Redesigning a nanobody against a fungal glutaredoxin, one mutant at a time

The target is a glutaredoxin from fungi, a member of a family of small proteins that use glutathione in thiol-disulfide chemistry. The sequence used here may be only one domain of the full protein.

Target sequence: MFRPHMMLRSGLAGARRMLSTEMKSALDSAVSSAPVVLFMKGTPEQPQCGFSRNTIQILGYQGVDPKKFAAYNVLEDPELRNGIKEYSSWPTIPQLYINKEFIGGHDIVVSMSESGELADLLEKEDVLVEE

The binder is a nanobody, a single antibody domain that meets its target mostly through three loops, CDR1, CDR2 and CDR3. Its residues are numbered sequentially along the chain, not by an antibody scheme.

Starting nanobody: QVQLVESGGGLVQAGGSLRLSCAASRSGVVIPVMGWYRQAPGKQRELVADIRYNGRTNYADSVKGRFTIARDNAKNTAYLQMNSLKPEDTAVYYCNAHLLTSRGAELWGQGTQVTVSS

Predicted structure:
Amino acid sequence: MFRPHMMLRSGLAGARRMLSTEMKSALDSAVSSAPVVLFMKGTPEQPQCGFSRNTIQILGYQGVDPKKFAAYNVLEDPELRNGIKEYSSWPTIPQLYINKEFIGGHDIVVSMSESGELADLLEKEDVLVEE
Amino acid sequence: QVQLVESGGGLVQAGGSLRLSCAASRSGVVIPVMGWYRQAPGKQRELVADIRYNGRTNYADSVKGRFTIARDNAKNTAYLQMNSLKPEDTAVYYCNAHLLTSRGAELWGQGTQVTVSS
Repeated sequence: MFRPHMMLRSGLAGARRMLSTEMKSALDSAVSSAPVVLFMKGTPEQPQCGFSRNTIQILGYQGVDPKKFAAYNVLEDPELRNGIKEYSSWPTIPQLYINKEFIGGHDIVVSMSESGELADLLEKEDVLVEE
Repeated sequence: QVQLVESGGGLVQAGGSLRLSCAASRSGVVIPVMGWYRQAPGKQRELVADIRYNGRTNYADSVKGRFTIARDNAKNTAYLQMNSLKPEDTAVYYCNAHLLTSRGAELWGQGTQVTVSS
């Protein structure tokens, strides 16, 4: 149903290629809302893009703790979609953040998963479901 | 809205077997952990078994070697095969799942009575 989100109000008026103070603050808040944050097309329940779907499935396979996870649907808010790309300096969705650090988009997450680097990072950052 | 649909409980003689099922009502949602807890009258709810999305399992010591948990990720369904049942296994069995949703969700089934008679 409807869920309250990041409030990106009048402070975003006129932002073109650079983030306003209000938009940066709102994105800082979203990135900090959980230890693992995914900006995606659609929701975890109904991904709207194959890259977003695959990224969430990788996180599940790795055992990310749902209590430490938040997702933001960029299709619900065009200002969020454009803002997060400028925030990360990364042109695509999905975008994964772990403990406020931008990790990468879909292809980076896949590569890290295949190499074992993602598993190591998730364990190091203490974001996995307890054994 | 995702719900857990439980089945498979009932009355069985000691030494018998039962198989519990728990299906999430949506197959596309990612569920890192699914499992069962049980609660006998007057006791605290206790873990029986759980299974990770990658297939790793945990079992309570009291059921190791007798119970087997498995899951089908395509159907978001978990199965608990309970063999060599004992009267002390008598309890209400609750499916539990932790979902990767926009805000994370912990879900519980309504519970399934398992009764093991002597």

Structures and outcomes alike are computed, not measured: each effect is read from how a structure prediction model scores one interface against another.

In the starting model, the nanobody sits on a patch built from a target helix (Ile56 to Tyr61), nearby loops around Glu45 and Pro66, strand residue Phe69, and the acidic tail at Val129 to Glu131. From CDR3, the binder's Leu100 reaches Ile56, Leu59, Pro66 and Phe69, while His98 rests on Pro66 and Thr101 on Glu45. From CDR1, Val30 covers Ile56, Gln57 and Gly60, Pro32 meets Pro66, and Val33 meets Val129. CDR2 places Tyr53 and Asn54 against Tyr61 and sends two arginines to the tail: Arg52 hydrogen-bonds to the backbone of Glu130, and Arg56 forms a salt bridge with Glu131. This design is the first current lead, and each mutant below is compared with the lead of its moment.

The first mutant carries Arg26Gln in CDR1 and Asn54Met in CDR2. Arg26 makes only marginal contact with the target's Glu45 and Gln46, and Asn54 lies against Tyr61. Together the mutations are expected to hurt, so the lead stays as it is. The model places neither new side chain with confidence. Losing a positive charge near Glu45 may contribute, but the pair cannot be separated.

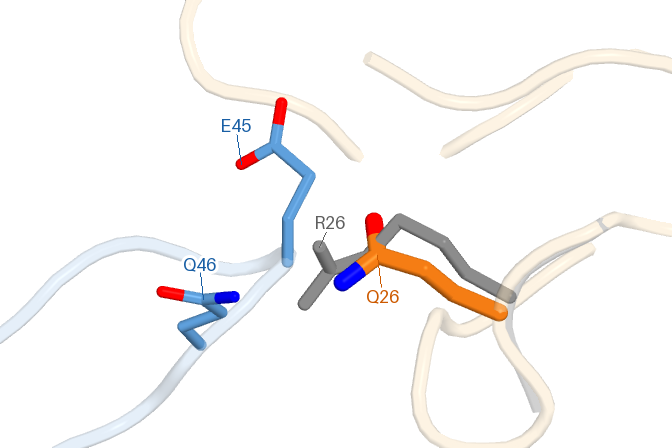
Arg26Gln near the target's Glu45 and Gln46, with the old side chain gray, the new one orange and the target's residues blue. Each close-up shows one of several predicted models, with close polar atoms joined by dashes; the text goes by what most predictions agree on, which may be fewer bonds.

Next come Asn54Tyr in CDR2 and Ser102Val in CDR3. Asn54 still rests on Tyr61, and Ser102 pairs with the target's Ala71 through a hydrogen bond between the two backbones. The predicted effect is a large loss, and neither mutation is kept. Both new residues lack a confident position, so the contacts that Asn54 and Ser102 made can no longer be relied on. Either the bulkier tyrosine or the greasier valine could be responsible.

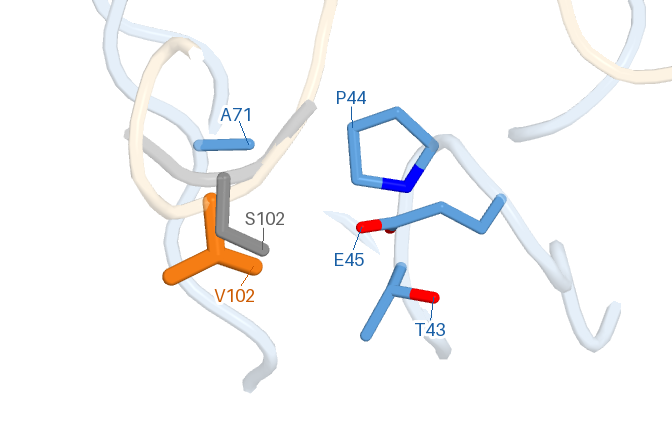
Ser102Val beside the target's Thr43, Pro44, Glu45 and Ala71.

The next mutant has a single mutation, Leu100Tyr, in CDR3. Leu100 packs against the target's Ile56, Leu59, Pro66 and Phe69. This change is expected to help, and Tyr100 joins the current lead. The tyrosine keeps all four contacts, adds Pro44, Gly60 and Val64, and its side chain hydrogen-bonds to the backbone of Leu59, Gly60 and Val64. Val30 loses its contact with Gly60 in exchange. A likely reason is that tyrosine offers both a broad aromatic ring for the oily surface and a hydroxyl that can hydrogen-bond.

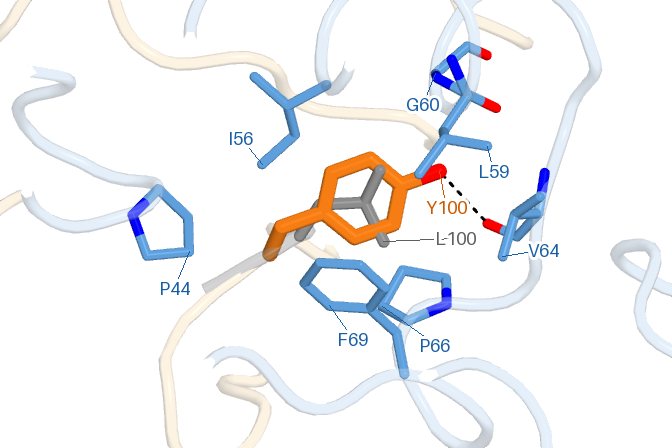
Leu100Tyr among the target's Pro44, Ile56, Leu59, Gly60, Val64, Pro66 and Phe69.

Thr57Ile in CDR2 and Leu99Val in CDR3 are then tried together. Thr57 has no steady contact with the target, and Leu99 only grazes Pro66. The pair is expected to help, and both mutations are carried forward. Yet Ile57 still has no steady contact, and Val99 grazes Pro66 just as the leucine did. Elsewhere, the side chain of Asn54 gains a hydrogen bond to the backbone of Tyr61, while Tyr100 loses Pro44. These small shifts do not clearly explain the gain, nor do they show which mutation matters.

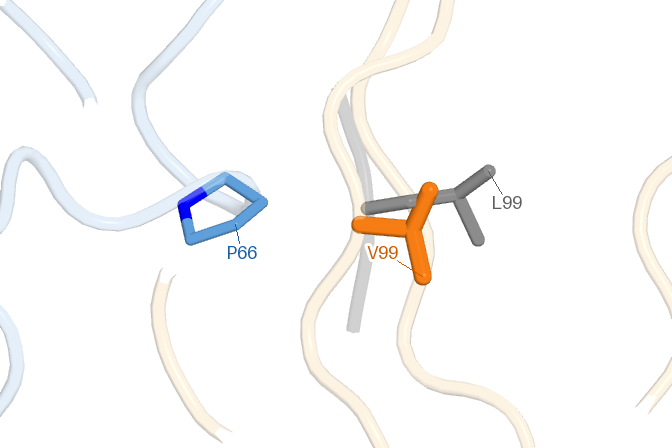
Leu99Val next to the target's Pro66.

Tyr53Met, in CDR2, comes next. Tyr53 packs on Gly60 and Tyr61, at the end of the target's helix. The mutant is expected to help, and Met53 enters the current lead. Methionine touches the same two residues, while Val29 loses a contact with Glu45 and Asn54 loses its hydrogen bond to the backbone of Tyr61. The contact list therefore does not account for the improvement; perhaps methionine's flexible, oily side chain simply suits this surface better.

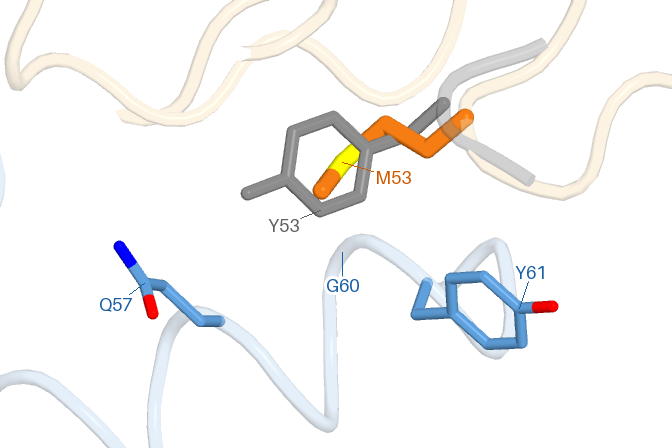
Tyr53Met over the target's Gln57, Gly60 and Tyr61.

Another mutant combines Val33Leu in CDR1 with Tyr100Phe in CDR3. Val33 packs on Val129, and Tyr100 now touches Ile56, Leu59, Gly60, Val64, Pro66 and Phe69, with side-chain hydrogen bonds to the backbone of Leu59 and Val64. The outcome is expected to be about level, and the lead is unchanged. Leu33 still meets Val129. Phe100 keeps every packing contact but loses the hydrogen bonds, while Val29 regains Glu45 and Pro32 reaches Gly63. The retained aromatic ring probably preserves much of the fit, though one mutation could be masking the other.

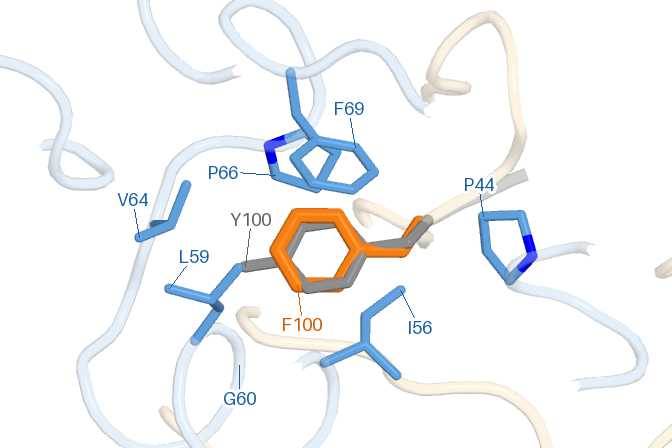
Tyr100Phe among the target's Pro44, Ile56, Leu59, Gly60, Val64, Pro66 and Phe69.

Tyr100Phe is also paired with Thr101Val, both in CDR3. Tyr100 has the contacts just described, and Thr101 lies against the target's Glu45. This combination is expected to hurt, so both original residues stay. Phe100 again packs as the tyrosine did without its hydrogen bonds, and Val101 still touches Glu45. The pair removes two hydroxyl groups, and that loss of polarity may be the cost, but the result does not say which one counts more.

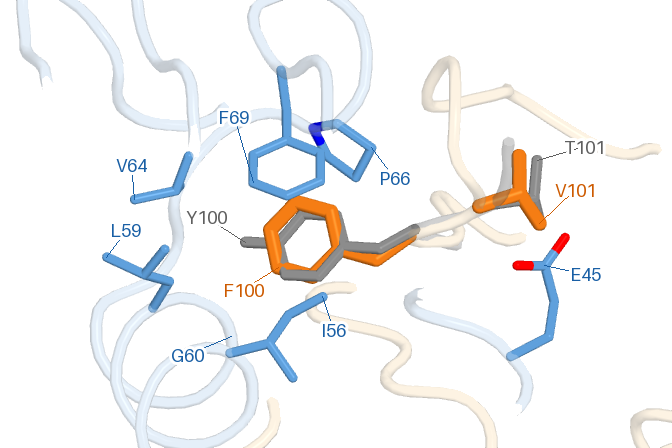
Tyr100Phe and Thr101Val near the target's Glu45, Ile56, Leu59, Gly60, Val64, Pro66 and Phe69.

Tyr100Asn tests the same CDR3 position alone. The tyrosine it replaces has its ring in the oily patch and its side chain bonded to the backbone of Leu59 and Val64. The mutant is expected to hurt badly, and Tyr100 remains. Of the six packing contacts, Asn100 keeps only Phe69, and the hydrogen bonds are gone; Val29 gains Glu45, which does not make up the difference. Asparagine is probably too small and too polar to cover this surface.

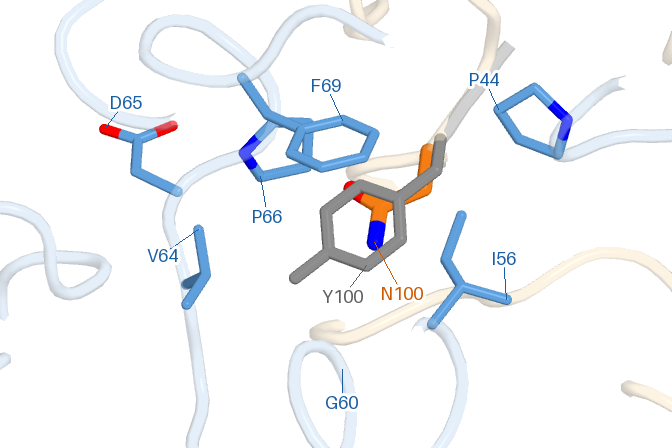
Tyr100Asn near the target's Pro44, Ile56, Gly60, Val64, Asp65, Pro66 and Phe69.

With Tyr100Gln, the same tyrosine and the same set of contacts are at stake. A large loss is predicted here as well, and the mutation is dropped. Gln100 still touches Ile56, Pro66 and Phe69, but it loses Leu59, Gly60 and Val64 along with both hydrogen bonds. Although longer than asparagine, glutamine is still polar and has no ring, which likely leaves the oily patch poorly covered.

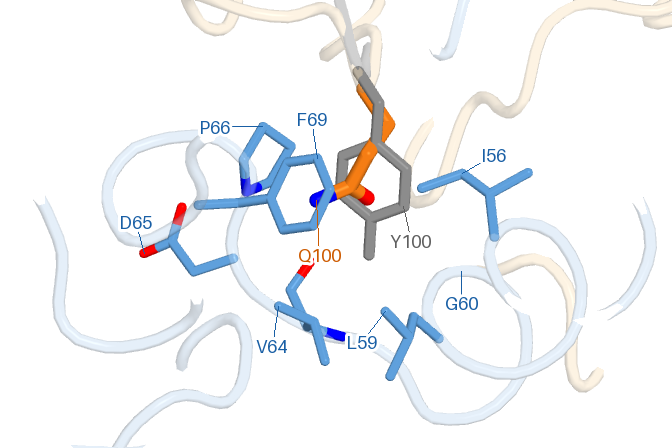
Tyr100Gln near the target's Ile56, Leu59, Gly60, Val64, Asp65, Pro66 and Phe69.

Ala105Leu moves to the far end of CDR3. Ala105 is a small residue packed on the target's Pro66 and Lys67. The mutant is expected to hurt, and the alanine stays. Leu105 has no steady contact with the target at all. The extra bulk may not fit in the space that alanine occupies.

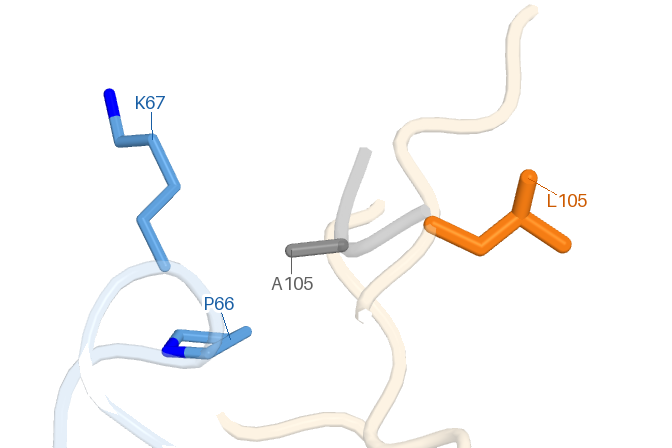
Ala105Leu beside the target's Pro66 and Lys67.

In CDR2, Asn58Leu replaces a residue at the edge of the interface, where Asn58 has only a slight contact with the target's Glu131. The change is expected to make almost no difference, and the lead keeps its asparagine. Leu58 grazes Glu131 in the same way. A side chain that contributes so little contact probably has little to lose.

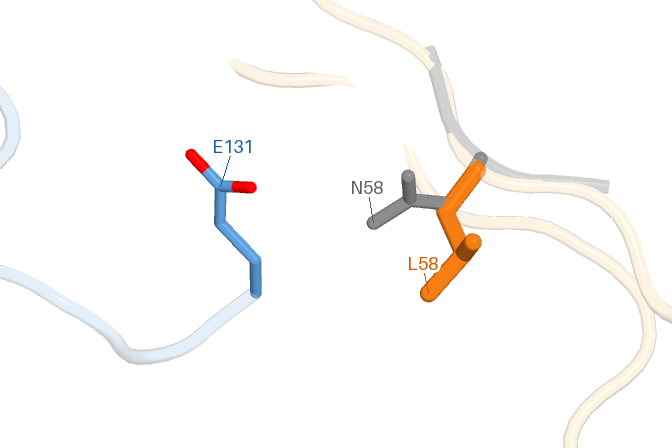
Asn58Leu near the target's Glu131.

Tyr100Arg puts a positively charged residue where Tyr100 packs against Ile56, Leu59, Gly60, Val64, Pro66 and Phe69 and bonds to the backbone of Leu59 and Val64. It is expected to hurt badly, and the tyrosine is retained. The model finds no reliable position for Arg100, so none of the old contacts can be counted on. Burying a charge against such an oily surface is probably unfavorable.

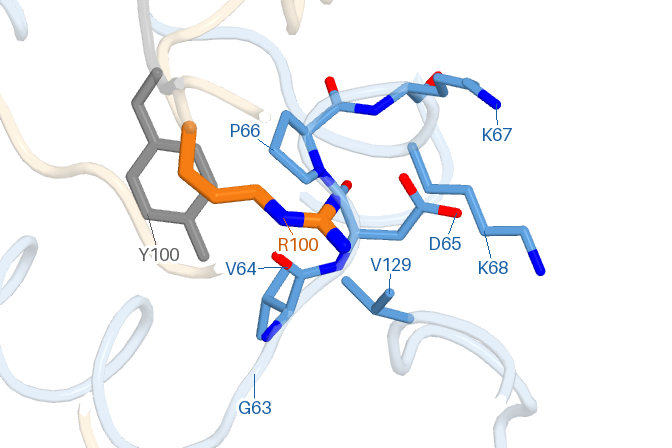
Tyr100Arg, laid onto the earlier design's pose, near the target's Gly63, Val64, Asp65, Pro66, Lys67, Lys68 and Val129.

Val29Asp is a CDR1 mutation. Val29 sits at the margin, lightly touching the target's Pro44 and Glu45. The mutant is expected to hurt, and the valine stays. Asp29 keeps only a slight contact with Glu45 and loses Pro44. Two negative charges close together would tend to repel, which is a plausible reason for the loss.

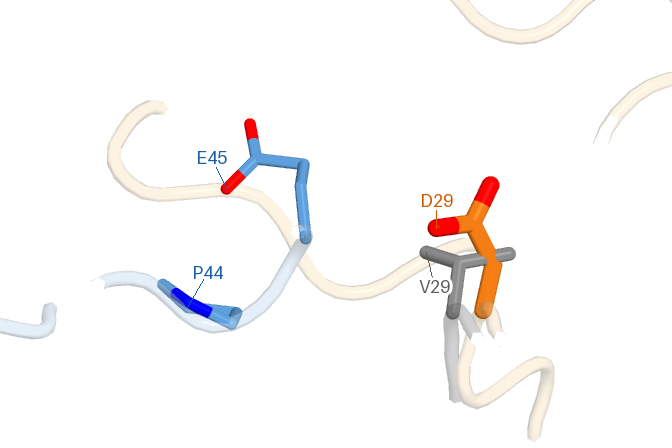
Val29Asp near the target's Pro44 and Glu45.

One position along, Val30Phe changes a CDR1 residue that packs on the target's Ile56 and Gln57. This mutant is expected to hurt badly, and Val30 is kept. Phe30 holds both contacts and adds the target's Arg53, while Val29 gains Glu45. More contacts thus accompany a worse prediction, so the contact list does not explain the result; the larger ring may strain the fit around it.

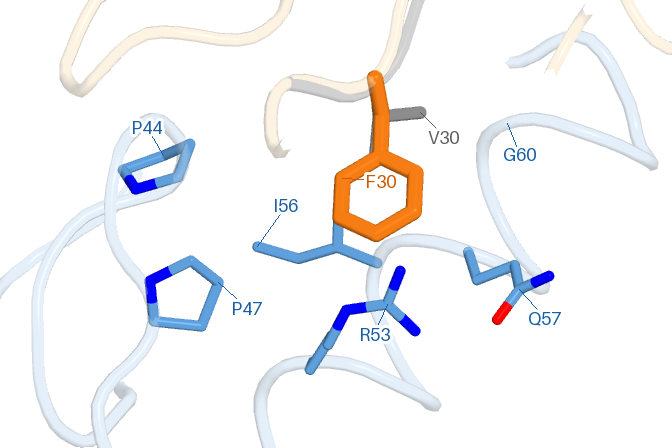
Val30Phe near the target's Pro44, Pro47, Arg53, Ile56, Gln57 and Gly60.

His98Leu, in CDR3, replaces a histidine that packs on the target's Pro66. It is expected to help, and Leu98 enters the current lead. The leucine keeps Pro66 and adds Val129. Around it, Arg56 now packs on Glu131 as well as pairing with its charge, and the binder's Glu106 gains a salt bridge with Lys67. An oily side chain likely suits the proline and valine better than the more polar histidine.

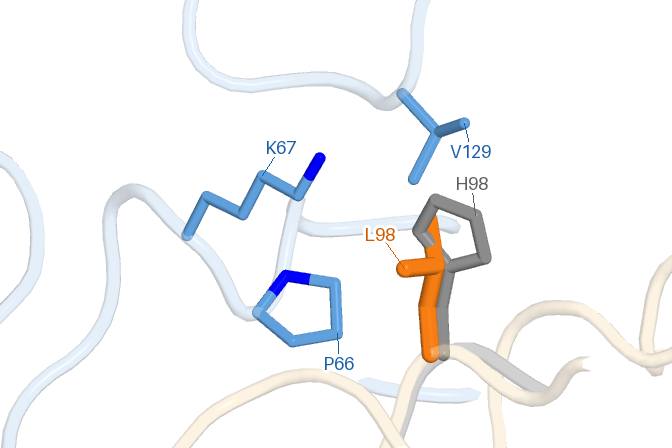
His98Leu between the target's Pro66, Lys67 and Val129.

Tyr100Gln is now tried in this updated lead. Here Tyr100 has its six packing contacts and side-chain hydrogen bonds to the backbone of Leu59, Gly60 and Val64. The mutation is expected to hurt badly, and the lead does not change. Gln100 touches only Ile56, Pro66 and Phe69 and has none of those hydrogen bonds. Ser102 also loses two hydrogen bonds to Glu45, one from its backbone and one from its side chain, and Ala105 loses Pro66. As in the earlier background, a polar chain without a ring seems a poor replacement.

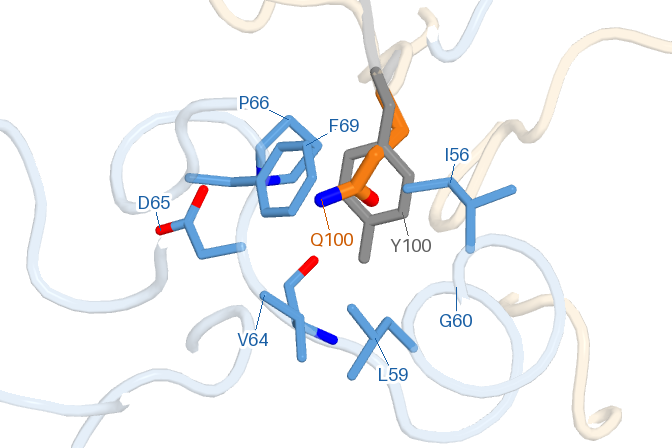
Tyr100Gln in the updated lead, near the target's Ile56, Leu59, Gly60, Val64, Asp65, Pro66 and Phe69.

Tyr100Val and Ser102Asn are combined next, both in CDR3. Tyr100 has the packing and hydrogen bonds just listed, and Ser102 bonds to Glu45 through both backbone and side chain. The pair is expected to hurt badly, and neither mutation is kept. Val100 touches Pro44, Ile56, Pro66 and Phe69 but makes no hydrogen bonds. Asn102 trades Glu45 for a backbone-to-backbone bond with Ala71, and Ala105 loses Pro66 and Lys67. Valine's smaller side chain may leave part of the patch uncovered, though the asparagine could share the blame.

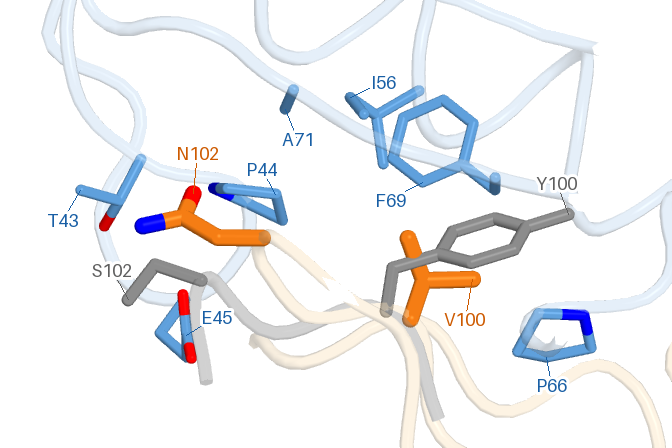
Tyr100Val and Ser102Asn near the target's Thr43, Pro44, Glu45, Ile56, Pro66, Phe69 and Ala71.

The best design is therefore the lead that contains Tyr53Met, Thr57Ile, His98Leu, Leu99Val and Leu100Tyr. It is predicted to be far better than the starting nanobody, and its interface is modelled with confidence.

Final nanobody: QVQLVESGGGLVQAGGSLRLSCAASRSGVVIPVMGWYRQAPGKQRELVADIRMNGRINYADSVKGRFTIARDNAKNTAYLQMNSLKPEDTAVYYCNALVYTSRGAELWGQGTQVTVSS

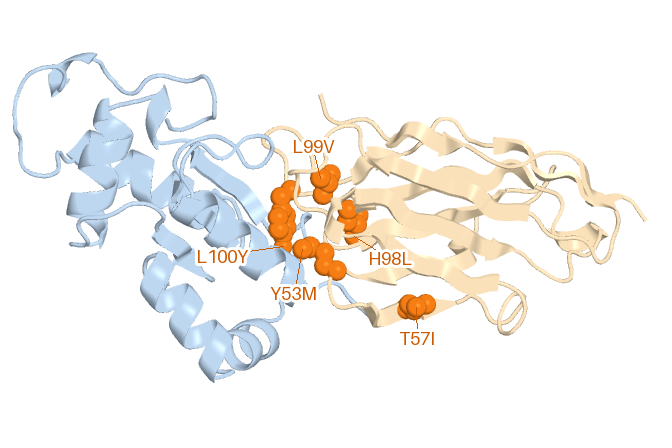
The whole final complex, with the target pale blue, the nanobody pale orange, and the side chains that differ from the start shown as orange spheres.

What does this target want from a binder? The predictions favor a large aromatic residue at position 100, facing Ile56, Leu59, Gly60, Val64, Pro66 and Phe69, and tyrosine above all, since its side chain can also bond to the backbone there. Phenylalanine comes closest, but was tried only alongside other mutations. Asparagine, glutamine and arginine are best avoided, and valine fares badly in its one combined test.

Around that center, the predictions favor leucine over histidine at 98, against Pro66 and Val129, and methionine over tyrosine at 53, against Gly60 and Tyr61. Position 30 favors valine over the bulkier phenylalanine, and position 105 favors a small alanine over leucine. Near Glu45, an added negative charge at 29 is best avoided. Keeping Ser102 and Asn54 looks prudent, though their replacements were only tested in pairs. Position 58 appears tolerant, and the separate roles of 57 and 99 remain unresolved.

At the edges, the modelled interface relies on charge: Arg52 and Arg56 meet the acidic tail at Glu130 and Glu131, and Glu106 pairs with Lys67. None of these three was mutated, so their importance is inferred from contacts alone.